A histidine, set between an isoleucine and a cysteine, stands on one of the short helices that frame this site on bacterial p-cresol methylhydroxylase. The sequence used may be just one domain of the protein.

Target: MKSAIRTTIAMAALLGAALPAAGAEPEGKEVFDRYCIHCHGPGNETPGTLQLARTRGKELALLTERTDLAPEYIRHVVRHGLRSMPAFVPSELTDAHLEALVRYLTAGR

The starting design is a helical minibinder of 85 residues: QPMTLREILAKFFSYKMKYVEGEISAEELADKLQKVVAAMRREGQSRETVREAVRLLRRLAEEERGDPEGAEAVRRAIAAAERLL

Structure prediction before any mutation:
């Protein structure tokens, strides 16, 4: 009779989610997820990413993957809008949250 | 769960872009936009949210001013949203 071989090695790689970096990263990502992702999310289903793919090419479409966004350009577009992208007034998106967003979007430079 | 403001705006943008790309007709655009407005009504979206939606829809209609069918489709949604105010 074959006894079941229990070669069950307890894998302790429980480190699960690598902890997010401390500090401003969660805040900037939270700002993006709250205010931006519905238009600037991954794929070609969100209208901001789709519009950028049309006007700038696919390699410049996804904001979170771009390395060419200047901090002052981000501040300008967020505060003043651009075409159909509505401006964000400070009562909706504070200056502190805007700076966190800028750091988040430019961190990969 | 009720839509956030930015989800509502993204839906308006998405349908307008599908229209511009020829994926939907002007009549389908009008229908889709008005369905978003109807959902805003059912969810009891705040008056401020409705004002922001109208502001965006007016900007989208302005973008289509060289296309009377597209502009009219968006204006029908504006009229529907204004009735929520």
């Amino acid at each position: 009779m074959k006894s079941a071989i229990r070669t069950t090695i307890a894998m302790a790689a429980l480190l699960g989610a690598a902890l997010p970096a401390a500090g401003a990263e969660p805040e900037g990502k939270e700002v993006f997820d709250r205010y931006c992702i519905h238009c600037h999310g991954p794929g070609n289903e969100t209208p901001g990413t789709l519009q950028l793919a049309r006007t700038r090419g696919k390699e410049l479409a996804l904001l979170t993957e771009r390395t060419d966004l200047a901090p002052e350009y981000i501040r300008h577009v967020v505060r003043h809008g651009l075409r159909s992208m509505p401006a964000f007034v400070p009562s909706e998106l504070t200056d502190a949250h805007l700076e966190a967003l800028v750091r988040y979007l430019t961190a990969g430079r | 769960q009720p839509m956030t403001l930015r989800e509502i705006l993204a839906k308006f943008f998405s349908y307008k872009m599908k229209y511009v790309e020829g994926e939907i007709s002007a009549e389908e655009l009008a229908d889709k936009l008005q369905k978003v407005v109807a959902a805003m009504r059912r969810e009891g979206q705040s008056r401020e949210t409705v004002r922001e939606a109208v502001r965006l829809l007016r900007r989208l209609a302005e973008e289509e001013r060289g296309d009377p069918e597209g502009a009219e489709a968006v204006r029908r949604a504006i009229a529907a949203a204004e009735r929520l105010l």

All structures and binding effects here are computed estimates, and none has been tested by experiment. Each trial mutates the template, meaning the best design so far. The first template has no reliable placement on the target, so its residues have no known contacts.

R6F replaces the binder's Arg6, in helix 1, with an aromatic ring. Is this variant worth pursuing for binding?

Prediction: No, it is expected to bind worse. Its placement remains uncertain, so there are no contacts to explain why.

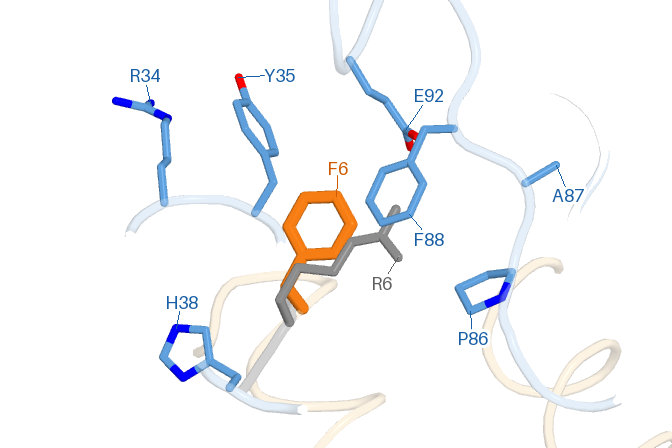
R6F near target Tyr35, His38 and Phe88, with the old side chain gray, the new one orange and target residues blue. Dashes in these pictures mark polar contacts in a single prediction; the description keeps to bonds found in a majority of the models.

E7S+F13S+A39F puts two serines in the binder's helix 1 and a phenylalanine in helix 2. What would you expect this to do to binding?

Prediction: Probably weaken it. No dependable interface appears, and the three mutations cannot be judged separately.

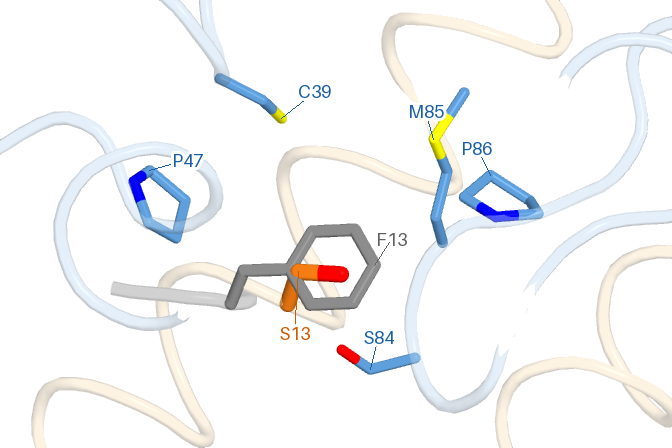
F13S with target Cys39, Pro47 and Met85.

R6V trades the binder's long, charged Arg6 for a short, branched side chain. If you could afford only variants that improve binding, would this qualify?

Prediction: It would not; computed binding goes down. The binder is still unplaced. Valine's modest fit to helices is one possible cause.

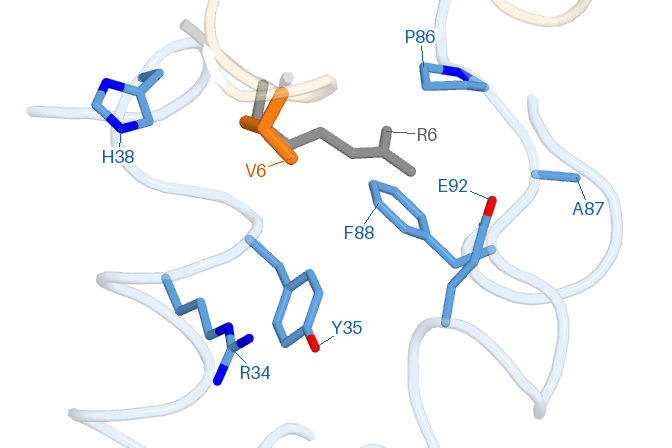
R6V with target Tyr35, His38 and Phe88.

E7R reverses the charge of the binder's Glu7 in helix 1. True or false: this costs some binding.

Prediction: True, the model expects a loss. With neither design firmly docked, it cannot be traced to a particular target charge.

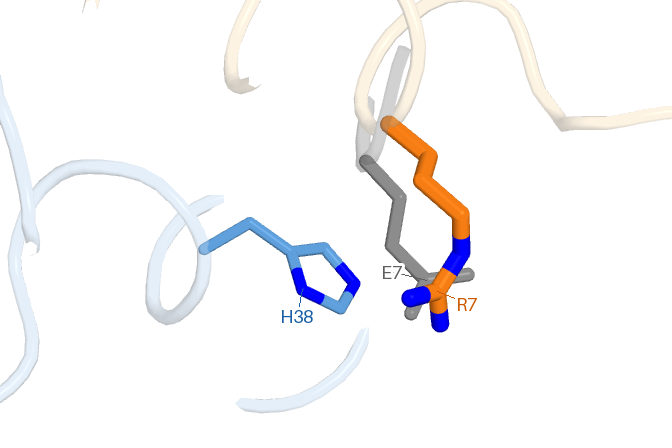
E7R with target His38.

E7D keeps that negative charge but shortens the side chain by one carbon. Would binding differ from the template's?

Prediction: Yes, it is predicted to be weaker, again without a clear interface. Charge alone seems not to account for glutamate's advantage.

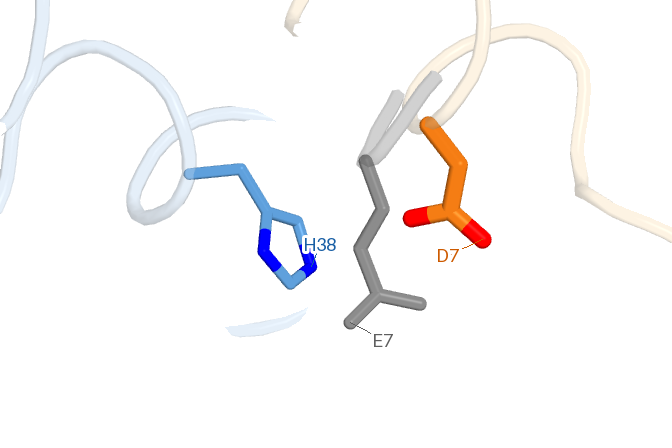
E7D with target His38.

E63M exchanges the binder's Glu63, in helix 3, for flexible, nonpolar methionine. Is this one worth pursuing?

Prediction: No, modelled binding is worse. The docking stays unresolved and offers no explanation.

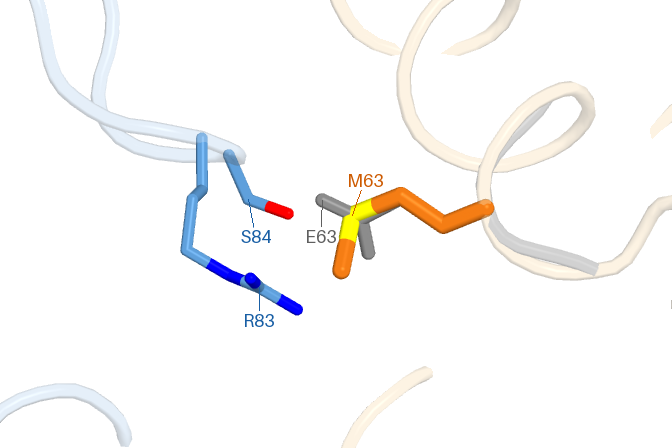
E63M with target Arg83 and Ser84.

F13L swaps the ring of the binder's Phe13, in helix 1, for a smaller hydrophobic side chain. What should that do to binding?

Prediction: Probably strengthen it. The binder now takes a definite position, with Leu13 against the target's Pro47. Leucine suits both a helix and proline's nonpolar ring, though why it does better than phenylalanine is unclear. F13L becomes the template.

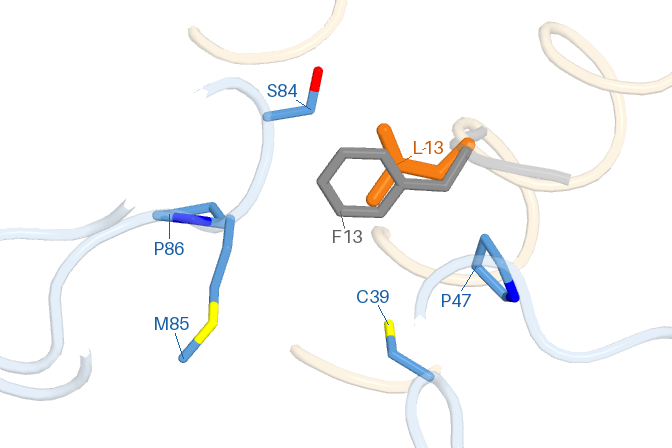
F13L with target Cys39, Pro47 and Met85.

A10L+S14W+M17D alters one face of the binder's helix 1. Ala10 rests on target His38, Ser14 hydrogen-bonds to the backbone of target Glu45, and Met17 lies against target Pro47, Leu50 and Gln51. Does this set qualify as an improvement?

Prediction: It does not; predicted binding falls sharply. The binder no longer docks reliably. Crowding at 10 or 14, or a charge against nonpolar surface at 17, could each contribute.

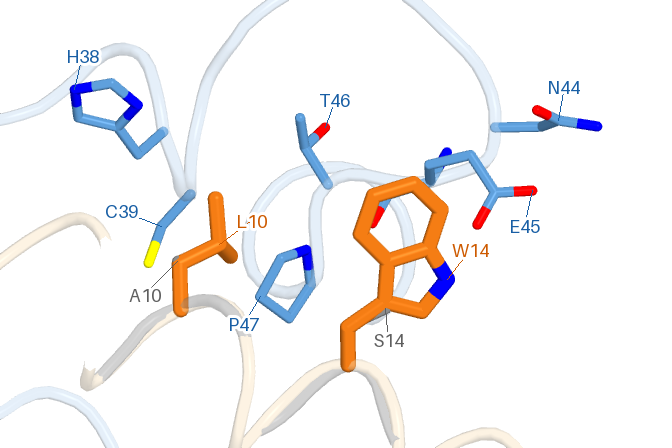
S14W and A10L, laid onto the template's pose, with target His38, Glu45 and Pro47.

M17V shortens the binder side chain that reaches target Pro47, Leu50 and Gln51. True or false: some binding is lost.

Prediction: True, computed binding declines. The placement becomes uncertain, suggesting that this template relies on methionine's reach.

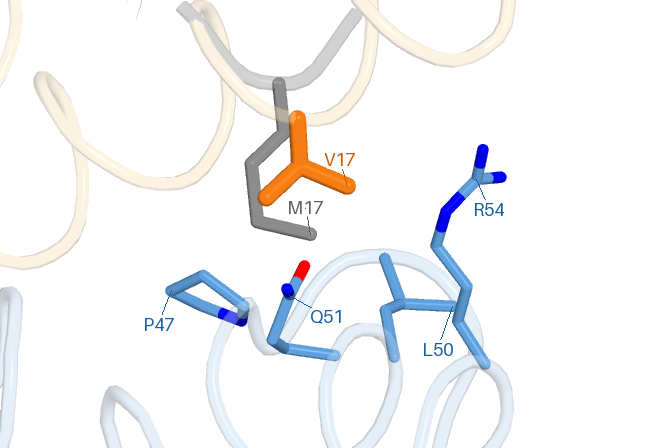
M17V with target Pro47, Leu50 and Gln51.

E7D returns, now in a template where the binder's Glu7 leans on target His38. Would it bind any differently?

Prediction: Yes, far more weakly in the model. The defined interface disappears. Aspartate may be too short to lie along the histidine, and it is also a poorer helix former.

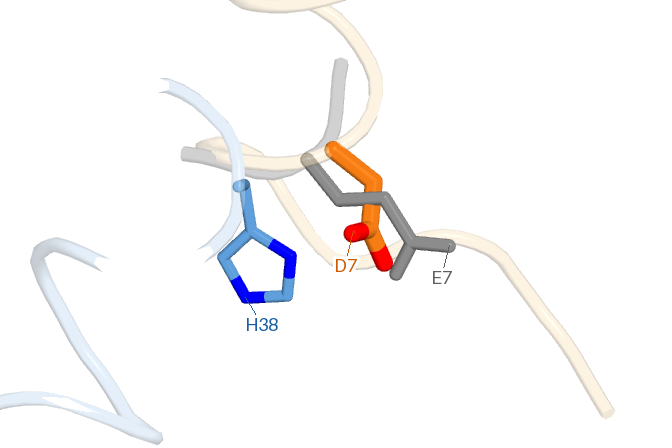
E7D with target His38.

R6L removes a well-connected arginine. The binder's Arg6 hydrogen-bonds to the backbone of target Pro86 and Ala87, touches Phe88 and forms a salt bridge with Glu92. Is the variant worth pursuing?

Prediction: Not for binding, which is predicted to stay about the same. Leu6 settles against target Tyr35 and Phe88, and this nonpolar contact apparently offsets the lost polar bonds. The template keeps Arg6.

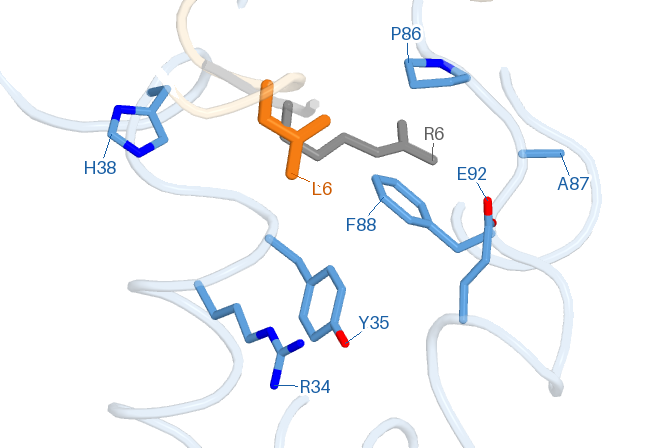
R6L with target Tyr35, Phe88 and Glu92.

S14F puts a ring where the binder's Ser14 hydrogen-bonds to the backbone of target Glu45. What effect would you expect?

Prediction: Probably much stronger binding. Phe14 covers target Glu45, Pro47 and Leu50. Burying that largely nonpolar patch seems to outweigh losing both the hydrogen bond and a salt bridge from binder Lys18 to Glu45. S14F joins the template.

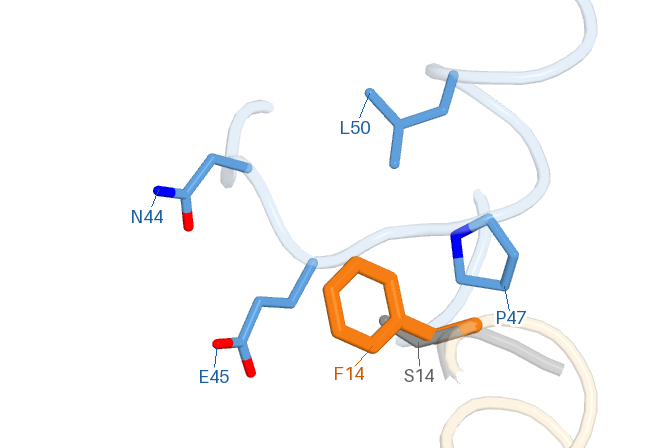
S14F with target Glu45, Pro47 and Leu50.

L13W enlarges the binder's Leu13, which touches target Pro47. Would it earn a place on a budget reserved for better binders?

Prediction: It would not; modelled binding drops. Yet Trp13 spreads across target Cys39, Pro47, Gly48, Gln51, Ser84 and Met85. Binder Glu63 gains a hydrogen bond to the backbone of target Ser84, while Arg6 loses its bond to Pro86. The large ring may shift the binder in a way its other residues accommodate poorly.

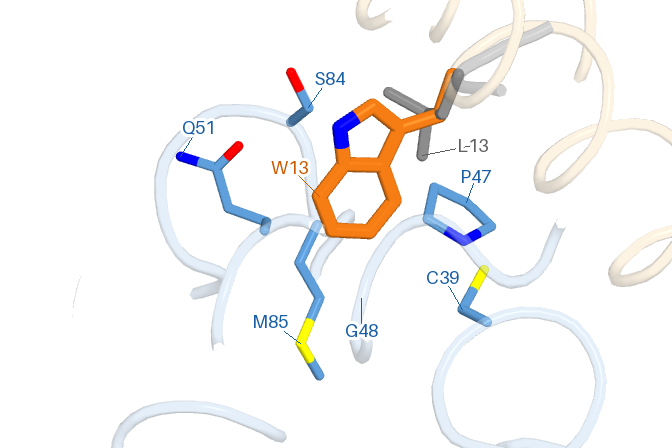
L13W with target Cys39, Pro47, Gln51 and Met85.

R6M+L13W+M17V changes three binder residues together. Arg6 engages target Pro86, Ala87, Phe88 and Glu92, Leu13 meets Pro47, and Met17 spans Pro47, Leu50 and Gln51. True or false: this costs binding.

Prediction: False; it is expected to gain binding. Met6 nestles against target Tyr35, His38 and Phe88. Trp13 makes the same broad contact as before and adds a hydrogen bond to Gln51, while Val17 touches only Pro47. Binder Lys16 now hydrogen-bonds to target Ser84 and Leu56 meets Pro86, although Glu52 comes near the like charge of target Glu92.

L13W and M17V each lost ground alone, so context matters. Perhaps valine leaves room for tryptophan near Gln51 while methionine adapts to the new fit, but no single mutation can take the credit. All three enter the template.

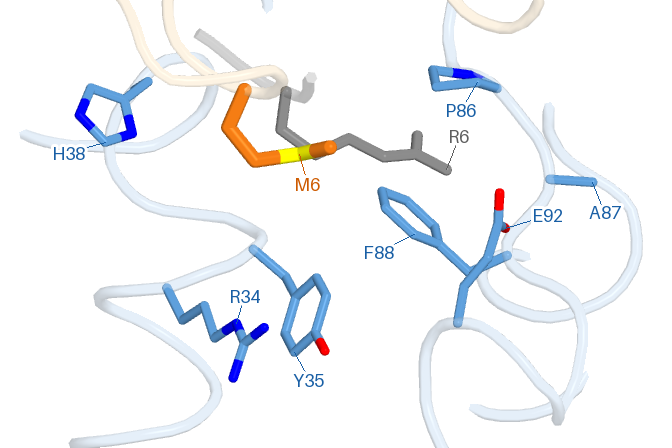
R6M with target Tyr35, His38 and Phe88.

M6N makes the binder's Met6, which sits against target Tyr35, His38 and Phe88, shorter and polar. Would binding change?

Prediction: Yes, it is computed to be much weaker. Asn6 hydrogen-bonds to the backbone of target Arg34 but leaves the rings, and binder Arg59 loses contact with target Met85. That bond is probably poor compensation for uncovering the aromatic cluster.

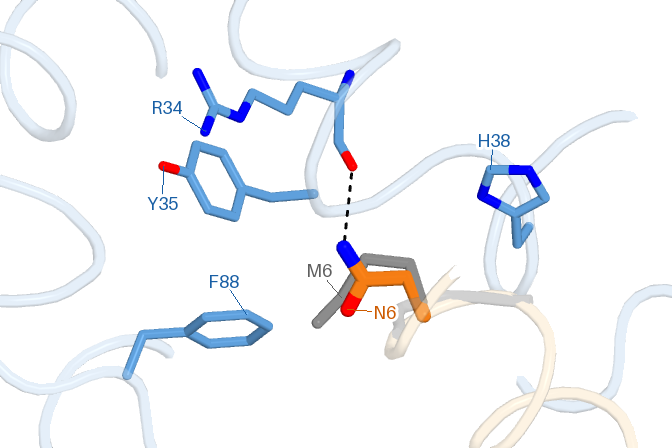
M6N with target Arg34, Tyr35, His38 and Phe88.

M6W+F14W+L56R enlarges three binder residues. Met6 contacts target Tyr35, His38 and Phe88, Phe14 covers Glu45, Pro47 and Leu50, and Leu56 in helix 3 rests on Pro86. Is this worth pursuing?

Prediction: No, it is predicted to bind far worse. No trustworthy docking remains. The tryptophans may overfill their spaces, or arginine may suit the proline poorly; this trial cannot say which.

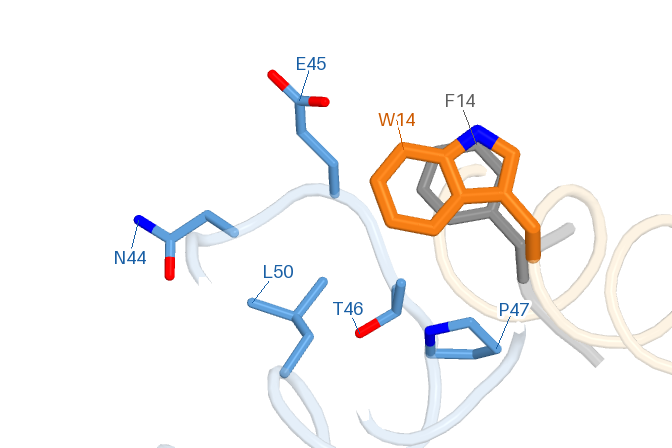
F14W with target Glu45, Pro47 and Leu50.

W13D substitutes a small acid for the binder's Trp13, which bridges the target's Cys39, Pro47 to Gln51 stretch and Ser84–Met85 loop. What would that do to binding?

Prediction: Probably weaken it greatly. The model can no longer place the binder with confidence. Aspartate would leave this space mostly empty and bring a charge into it with no obvious partner.

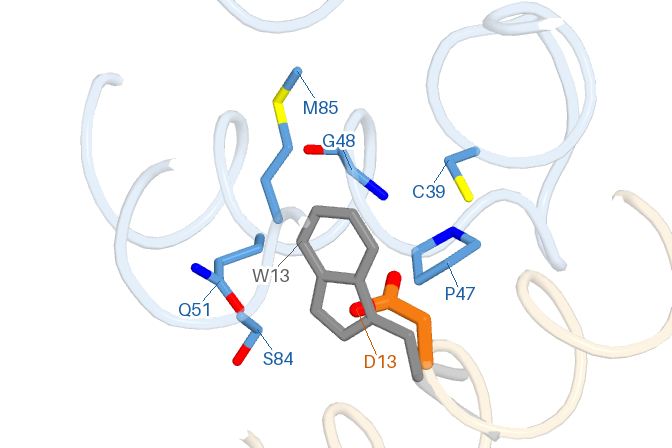
W13D, laid onto the template's pose, with target Pro47, Gln51 and Met85.

E63Y gives the binder an aromatic ring where Glu63 lies against target Arg83. Does it qualify as a gain?

Prediction: It does not; expected binding goes down. Tyr63 still touches Arg83, so the contacts explain little. Methionine also did worse here, which may indicate that a negative charge is useful near the arginine.

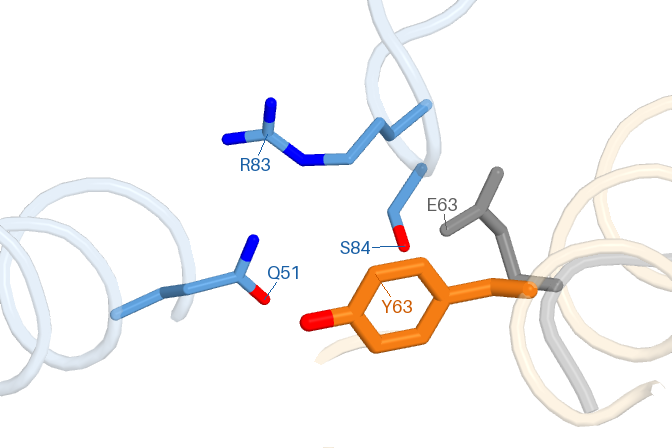
E63Y with target Arg83 and Ser84.

A10F grows the binder's Ala10, tucked against target His38 and Pro47, into phenylalanine. True or false: binding suffers.

Prediction: True, and the predicted loss is large. The binder loses its settled position, probably because the ring cannot fit where the helix approaches the target so closely.

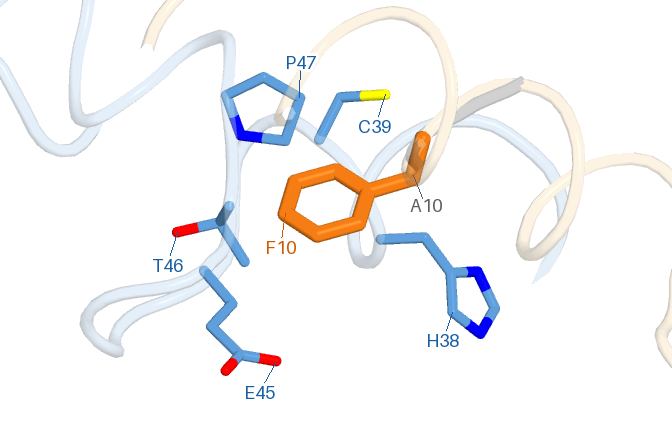
A10F, laid onto the template's pose, with target His38 and Pro47.

The best design overall comes from the R6M+L13W+M17V trial and differs from the start by R6M+F13W+S14F+M17V. It has a confidently modelled interface and is predicted to bind far better than the starting design.

Final sequence: QPMTLMEILAKFWFYKVKYVEGEISAEELADKLQKVVAAMRREGQSRETVREAVRLLRRLAEEERGDPEGAEAVRRAIAAAERLL

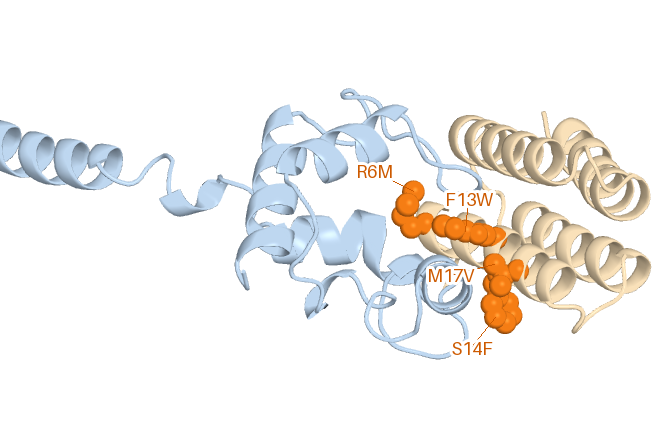
The final complex, with the target pale blue, the binder pale orange and side chains that differ from the start as orange spheres.

The predictions favor a binder whose helix 1 presents a mostly nonpolar face around the target's Pro47. Phenylalanine at binder position 14, covering Pro47 and Leu50, gives the clearest single gain. Position 13 needs a hydrophobic side chain: leucine serves, and tryptophan is favored when accompanied by Met6 and Val17. At position 6, methionine fits the target's Tyr35, His38 and Phe88, while arginine and leucine perform alike in an earlier template. Beside target His38, the models prefer glutamate at binder position 7 and tiny alanine at 10.

The binder's helix 3 holds the target loop from Arg83 to Ala87, through backbone hydrogen bonds from Arg55 and Arg59 and packing by Leu56, Arg59, Leu60 and Glu63. Only Glu63 is tested on its own, and it is preferred to both replacements.

The predictions argue against bulk at binder position 10, aspartate at 7 or 13, asparagine at 6, and shortening Met17 in isolation. Tryptophan at 14 appears only in combinations that fare badly, so it is suspect but unproven. Overall, they favor side chains sized to their space and to their neighbors, even at the cost of a hydrogen bond or salt bridge.